Designing a minibinder against a DOMON-like protein

The surface we are looking at is the exposed side of a beta strand, together with the loops around it and a nearby stretch of helix. It belongs to our target, a DOMON-like domain-containing protein from Rhodocyclales, and a 68-residue minibinder covers it with a helix and a strand of its own. Every structure and outcome here is computed by a model, so treat the effects as plausible but untested.

Here is the target sequence: MPTMPRLSPHARHPAPPGLQLAAEARLDATGLQLRYTLCGPLDRLNLPALRLAAPADGLWQHSCFEAFVALGGAAAYREFNFSPSRQWAVYDFDSYRQRSATPPPPWSANCRIERSADHLALQVTIPPRALPASGREPLQVALTAVLESADGTLSYWAQRHPTAQPDFHHREGFALMLNVEPTA

And here is the starting binder: MDFEKELKELAKRYGVSYKVTVDGNEIYIKLYVPRSHSDEEAQKILEELKEILRNRGVEAKEIKLIRV

Predicted structure:
């Protein structure tokens, strides 16, 4: 998989120069495999320090990789947040920004993280039981990120920005339509 | 300050680079020291890196010195 779609910051919230972010999703029998790769001058960002892997709220207030997943044609969707710290969060929505009263299925993220002075990679697999409709295809997916600059300002990264202000929940931004592929 | 900030400062001080990989609960660290440094300098830098980890209570599964 040499080609990964690039994410871009929303024009209203510029990021520090020199950063490049790519993200990829693949759906197979093991689940939804996600990979985020951030390259460039990472000292221009506030990146969360490594922690014990645990659930946490409010991860989007700091640098955070995200996936929004819906069964194709359904109004409901699930938001996954993955921090460079190894913390994670999952939120269910019955419709656009309407939080579900029912908690999502429990799961624990096992993120593989690679960090250096100019490179950060995060990989995770979301198993079928943790996906909407138990991972039935097709899935409509948005891959996004919030990056916090060293001065505390946020930039909002996505493959597609459908509105004049950042809005990761907007369904027109769910640019990936994924079907189950063969495992290698 | 977390240990990654100290690794970054170490790398700048000596003109070296590093990579931290976390997989599950295991931490792996590679220290890349250019061949322009002597073997004695490379070993000193490695020991300083280990001290940073010890001071933070971090136990790495592997710490590898790589001459480049």
């Amino acid at each position: 998989m040499p080609t990964m779609p690039r994410l871009s910051p929303h024009a209203r919230h510029p990021a520090p120069p020199g950063l490049q972010l790519a993200a990829e999703a693949r759906l197979d029998a093991t689940g939804l495999q996600l990979r985020y790769t951030l390259c460039g001058p990472l000292d221009r960002l506030n990146l969360p320090a490594l922690r014990l892997a645990a659930p946490a709220d409010g991860l989007w207030q700091h640098s955070c990789f995200e996936a929004f997943v819906a069964l194709g044609g359904a109004a409901a969707y699930r938001e996954f947040n993955f921090s460079p710290s190894r913390q994670w969060a999952v939120y269910d929505f019955d419709s656009y920004r309407q939080r579900s009263a029912t908690p999502p299925p429990p799961w624990s993220a096992n993120c593989r993280i690679e960090r250096s002075a100019d490179h950060l990679a995060l990989q995770v697999t979301i198993p079928p039981r943790a996906l909407p409709a138990s991972g039935r295809e097709p899935l409509q997916v948005a891959l996004t990120a919030v990056l916090e600059s060293a001065d505390g300002t946020l930039s909002y990264w996505a493959q597609r920005h459908p509105t004049a202000q950042p809005d990761f929940h907007h369904r027109e931004g769910f640019a990936l339509m994924l079907n189950v592929e063969p495992t290698a | 300050m977390d240990f990654e900030k100290e690794l970054k400062e170490l790398a700048k001080r000596y003109g070296v680079s590093y990579k931290v990989t976390v997989d599950g609960n295991e931490i792996y660290i590679k220290l890349y020291v250019p061949r322009s440094h002597s073997d004695e300098e490379a070993q000193k830098i490695l020991e300083e890196l280990k001290e940073i980890l010890r001071n933070r209570g971090v136990e790495a599964k592997e710490i590898k010195l790589i001459r480049v």

In the starting model, the binder's first strand runs alongside the target's, with backbone hydrogen bonds from V20 to target R115 and from V22 to target I113. Binder residues E4, K19 and D23 form salt bridges with the target's R115, E114 and R112, respectively, while binder F3 rests on target L50. All mutations are in the binder, and each mutant is built on and compared with the best design so far, which we call the incumbent.

1. We begin with K19H, which ranks lower than the starting design. On the binder's first strand, K19 lies against the target's E114 and pairs with its charge. Histidine is shorter and mostly uncharged, so it may replace neither the reach nor the attraction of lysine. That is an inference, since the model cannot place this mutant on the target with confidence.

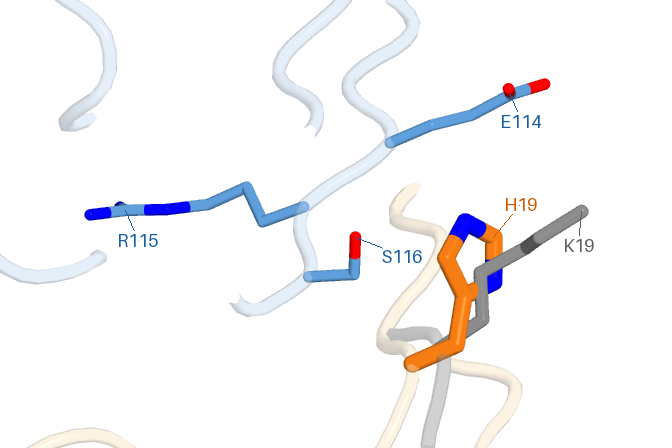
K19H beside target residues E114, R115 and S116, with the old side chain in gray, the new one in orange and the target's residues in blue. These views use one predicted model apiece and draw its polar contacts as dashes; the discussion ignores those that don't recur across predictions.

2. V22N/D23K brings a large predicted loss, and again there is no reliable bound structure. In the incumbent, binder V22 touches the target's L50 and R86, and binder D23 pairs with target R112. The mutant puts a polar amide by the leucine and a positive charge by the arginine. Either could be unfavorable, and we cannot separate them.

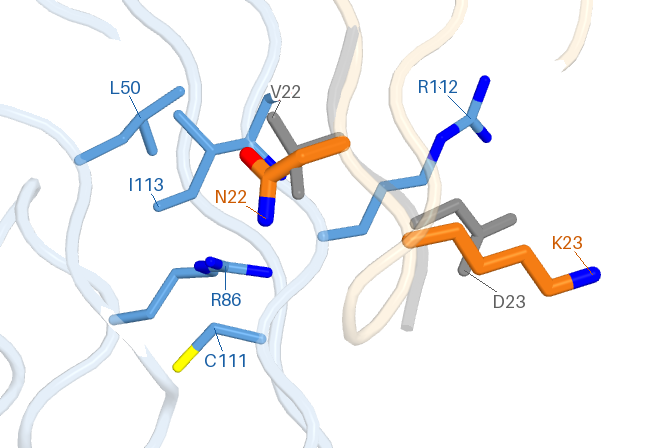
V22N/D23K, shown with target residues L50, R86, C111, R112 and I113.

3. K19E/T21Q scores below the incumbent. This time we can see the contacts: the salt bridge from binder position 19 is gone, and E19 sits close to another negative charge, the target's E114. Binder T21 only grazes the target strand, whereas the longer Q21 leans on E114. Repulsion between the glutamates is a likely cost, though the glutamine's own effect is unknown.

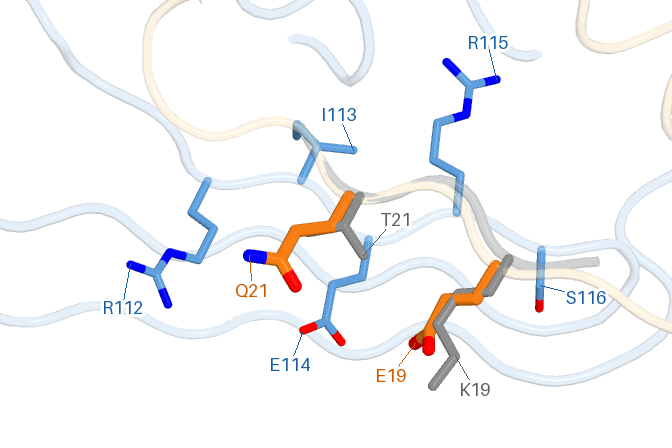
K19E/T21Q along the target stretch from R112 to S116.

4. Y18R/D23N is expected to hurt. The ring of binder Y18 rests on the target's S116, but arginine only brushes S116 and A117. Further along the binder strand, neutral N23 gives up the salt bridge to target R112. Binder G24 gains a backbone hydrogen bond with target C111, and binder I27 meets target L50, yet these additions apparently do not make up for what is lost.

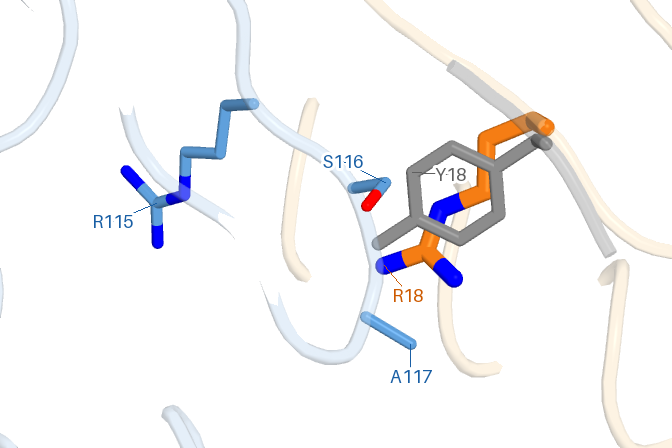
Y18R next to target residues R115, S116 and A117.

5. With Y18S/V22W/G24V, the design ranks far worse, and its position on the target becomes uncertain. Serine removes the ring that lies on the target's S116, and tryptophan brings much more bulk to the space by target L50 and R86. Valine replaces a loop glycine whose backbone hydrogen-bonds to that same R86, and glycine can adopt turn shapes that valine finds difficult. Any of these might disturb the fit.

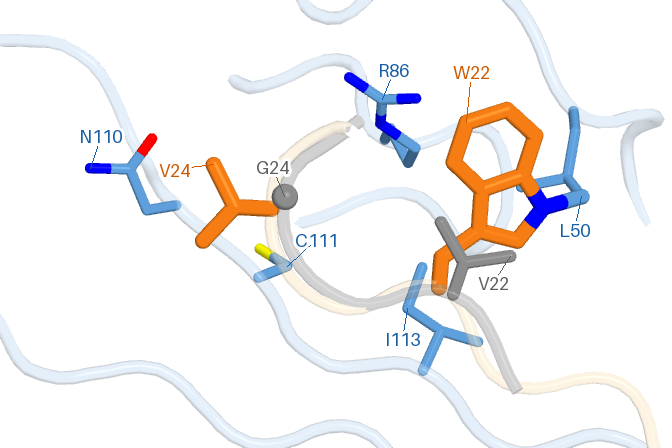
V22W and G24V, with target residues L50, R86, N110, C111 and I113.

6. K12L leaves the ranking about where it is. K12, on the binder's first helix, makes only glancing contact with the target's D43, and leucine makes no lasting contact at all. In this design there seems to be little to lose, and we keep the lysine.

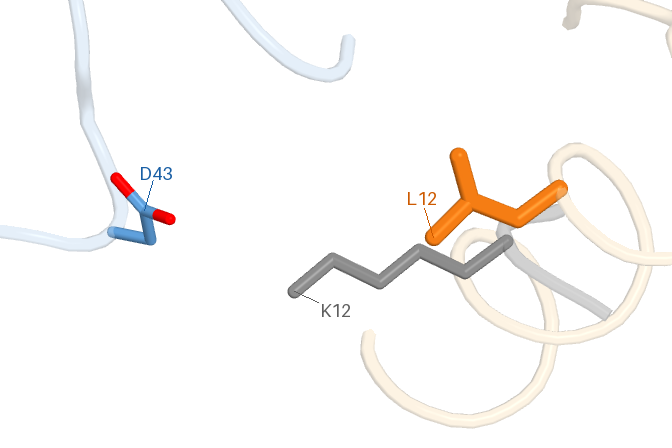
K12L near the target's D43.

7. K8M/V22A gives a large predicted gain and becomes the incumbent. On the binder helix, M8 keeps the contact that lysine has with target D43 and also reaches target A117, a nonpolar partner that suits methionine. On the strand, A22 preserves valine's contacts with target L50 and R86, and the backbone hydrogen bond to target I113. New hydrogen bonds appear in the following binder loop, from G24 to the backbone of target C111 and from N25 to that of target A53. Perhaps the smaller side chain lets this loop settle closer, but the credit belongs to the two mutations together.

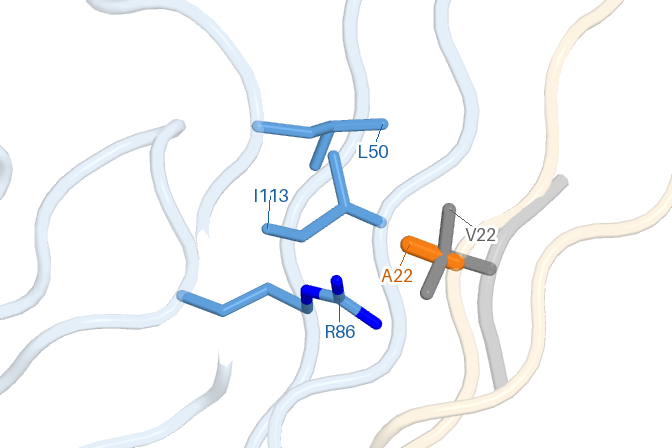
V22A among target residues L50, R86 and I113.

8. E4F ranks higher still, so we carry it forward. In the incumbent, E4 on the binder helix touches the target's L50 and R115 and forms a salt bridge with the arginine. Phenylalanine keeps both neighbors while giving up the charge pair. Why might that pay? An aromatic ring can cover a leucine and lie along an arginine side chain, whereas an exposed salt bridge competes with water. Here a single mutation accounts for the improvement.

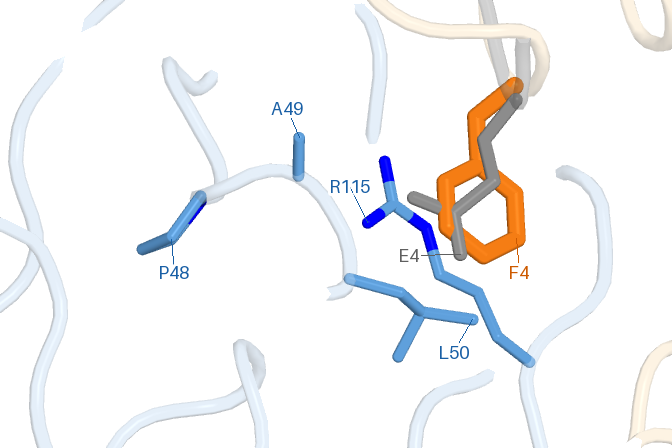
E4F with target residues P48, A49, L50 and R115.

9. For F4W/K12R/Y18H, the result is a predicted loss. The larger ring of binder W4 touches the target's R115 and S116 but leaves L50. Binder K12 forms a salt bridge with target D43 in the present incumbent, and R12 fails to hold it despite having the same charge. Binder H18 only skims target S116 and A117, where tyrosine sits snugly. The binder also loses the contact of M8 with target D43 and the hydrogen bond from N25 to target A53. The loosening is widespread, and we cannot assign it to one mutation.

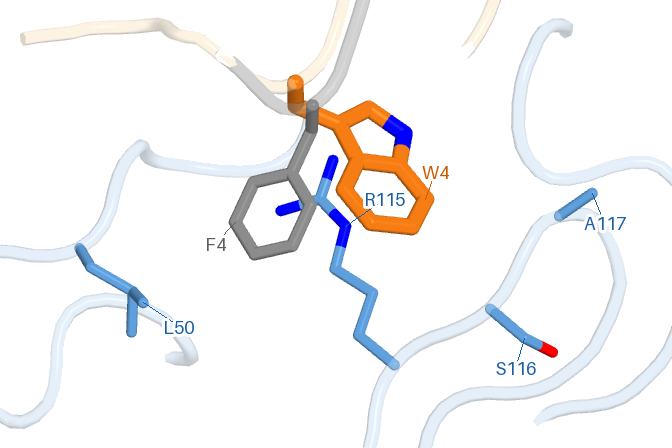
F4W beside target residues L50, R115, S116 and A117.

10. D23L makes no real difference to the ranking. In this incumbent, binder D23 no longer pairs with the target's R112 and is only loosely in touch with the stretch from N110 to R112. Leucine does lie against the arginine, but that contact brings no evident benefit, so the incumbent stays.

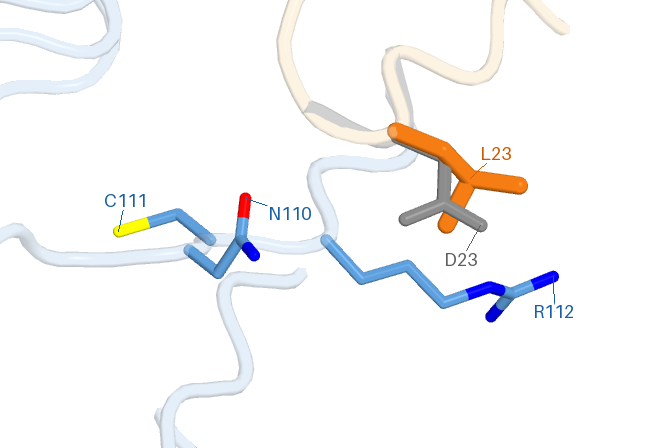
D23L facing target residues N110, C111 and R112.

11. D2N/D23E/I27L scores level with the incumbent and is set aside. Near the start of the binder, N2 touches the target's A49 just as aspartate does, and on its second strand L27 takes over isoleucine's contact with target L50. The longer E23 reaches target R112 and forms a salt bridge, while binder G24 loses its backbone hydrogen bond with target C111. The gain and the loss may offset each other.

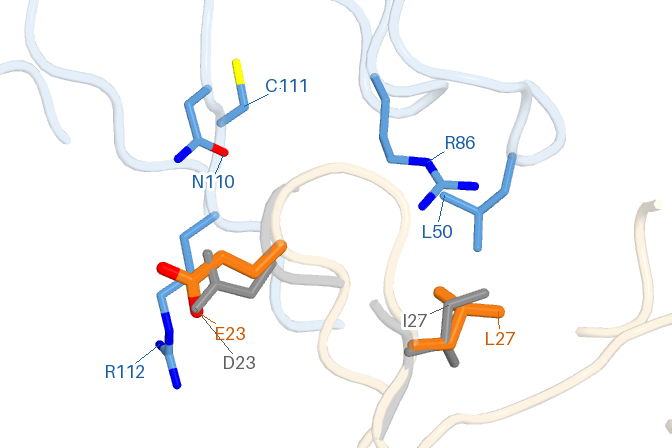
D23E and I27L, with target residues L50, R86, N110, C111 and R112.

12. D23E on its own also ranks about the same, and the incumbent holds. We see the same exchange: binder E23 lies against the target's R112 and pairs with it, and the bond between binder G24 and target C111 disappears. Glutamate alone is therefore enough to cause this trade, and adding a salt bridge need not improve a design.

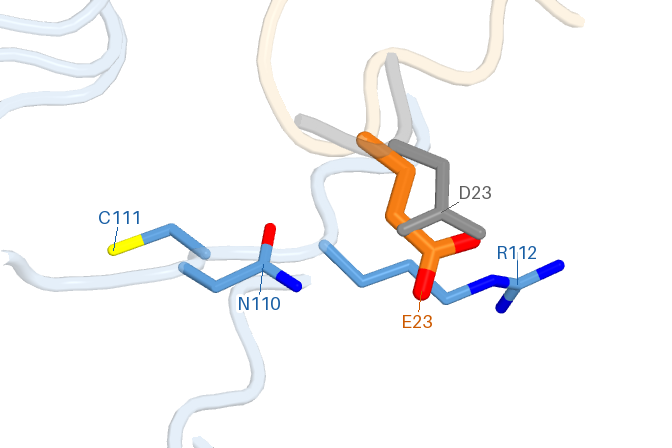
D23E alone, beside target residues N110, C111 and R112.

13. From D23E/R35K we get no appreciable change, and we do not keep it. Binder E23 again gains the salt bridge to target R112 at the expense of the bond from binder G24 to target C111. Position 35 lies in a binder loop, where neither arginine nor lysine stays in contact with the target, so a quiet result for that swap is unsurprising.

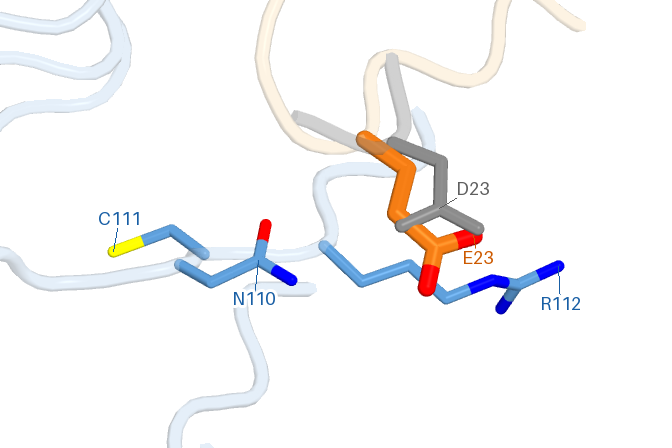
The D23E mutation of D23E/R35K, with target residues N110, C111 and R112.

14. M1S/K19L/D23E scores above the incumbent and takes its place. Binder position 1 has no persistent target contact as either methionine or serine, and E23 makes its familiar trade. By now binder K19 has lost its salt bridge and only brushes the target's E114, whereas L19 rests against that residue, perhaps along its carbon stem. Since D23E alone is neutral, K19L is the most plausible contributor, although we cannot rule out M1S or a combined effect. Set beside the histidine and glutamate mutants, this suggests that a close fit without repulsion can serve here even without a positive charge.

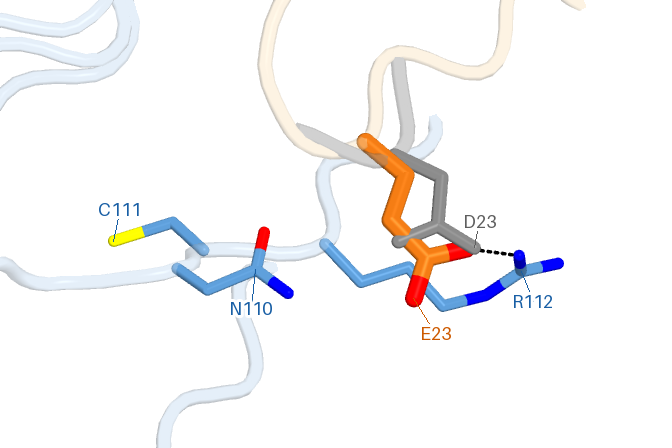
The D23E mutation of M1S/K19L/D23E, with target residues N110, C111 and R112.

15. Y18F/A22Y/E23D ranks far lower. Without its hydroxyl, binder F18 only grazes the target's R115 and S116, giving up tyrosine's fit against S116 and A117. Binder D23 keeps the salt bridge to target R112 but no longer lies along its side chain. Binder Y22 retains the backbone bond to target I113 and presses on target L50, R86 and I113. Meanwhile, binder F3 and F4 both lose target L50, and F4 picks up target S116. The big tyrosine may be crowding the helix off the leucine, though no mutant tests it alone.

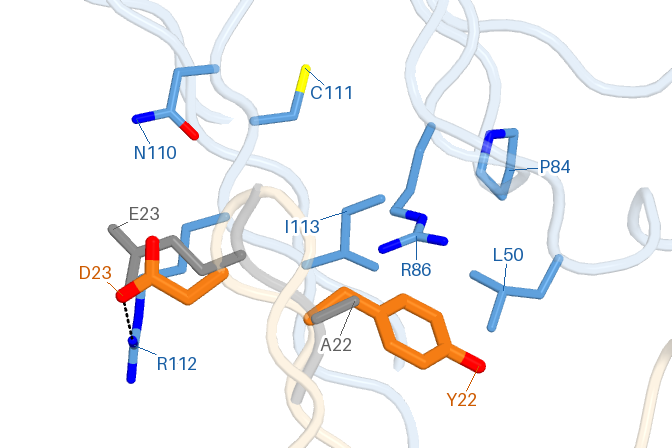
A22Y/E23D among target residues L50, P84, R86 and N110 to I113.

The best design overall is mutant 14, which carries M1S/E4F/K8M/K19L/V22A/D23E. It ranks far above the start, and its predicted interface is confident.

Here is its sequence: SDFFKELMELAKRYGVSYLVTAEGNEIYIKLYVPRSHSDEEAQKILEELKEILRNRGVEAKEIKLIRV

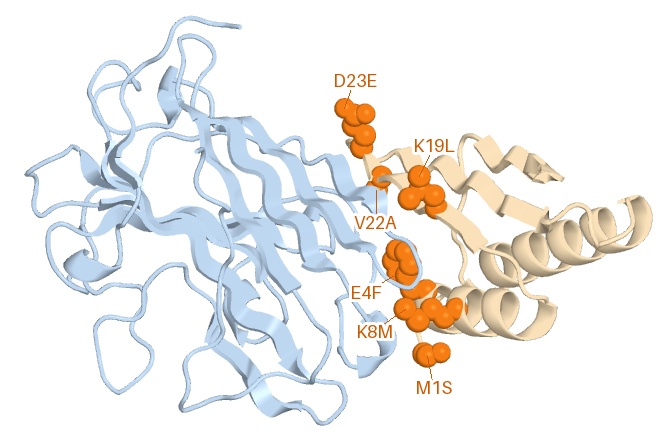
The whole final complex, with the target in pale blue, the binder in pale orange and the side chains that differ from the start as orange spheres.

So what does this target want from a binder? The predictions favor a strand that pairs with the target's backbone, through binder V20 to target R115 and binder A22 to target I113, followed by a loop in which G24 hydrogen-bonds to target R86 and N110, and N25 to target A53. They also favor nonpolar cover for target L50, supplied by binder F3, F4, A22 and I27. Phenylalanine at binder position 4, touching both target L50 and R115, has the clearest individual support. Position 22 appears to need a small nonpolar side chain, since every mutant with asparagine, tryptophan or tyrosine there fares far worse, though always alongside other mutations.

Around that core, the predictions favor binder methionine at 8, against target D43 and A117, tyrosine at 18, against target S116 and A117, and leucine at 19, against target E114, all on evidence from combined mutations. Binder K12 and E23 supply salt bridges to target D43 and R112, but position 23 does about as well with aspartate or leucine. The things to avoid, as far as the model can tell us, are histidine or a negative charge facing target E114, a like charge facing target R112, and bulky replacements that draw the binder's helix away from target L50.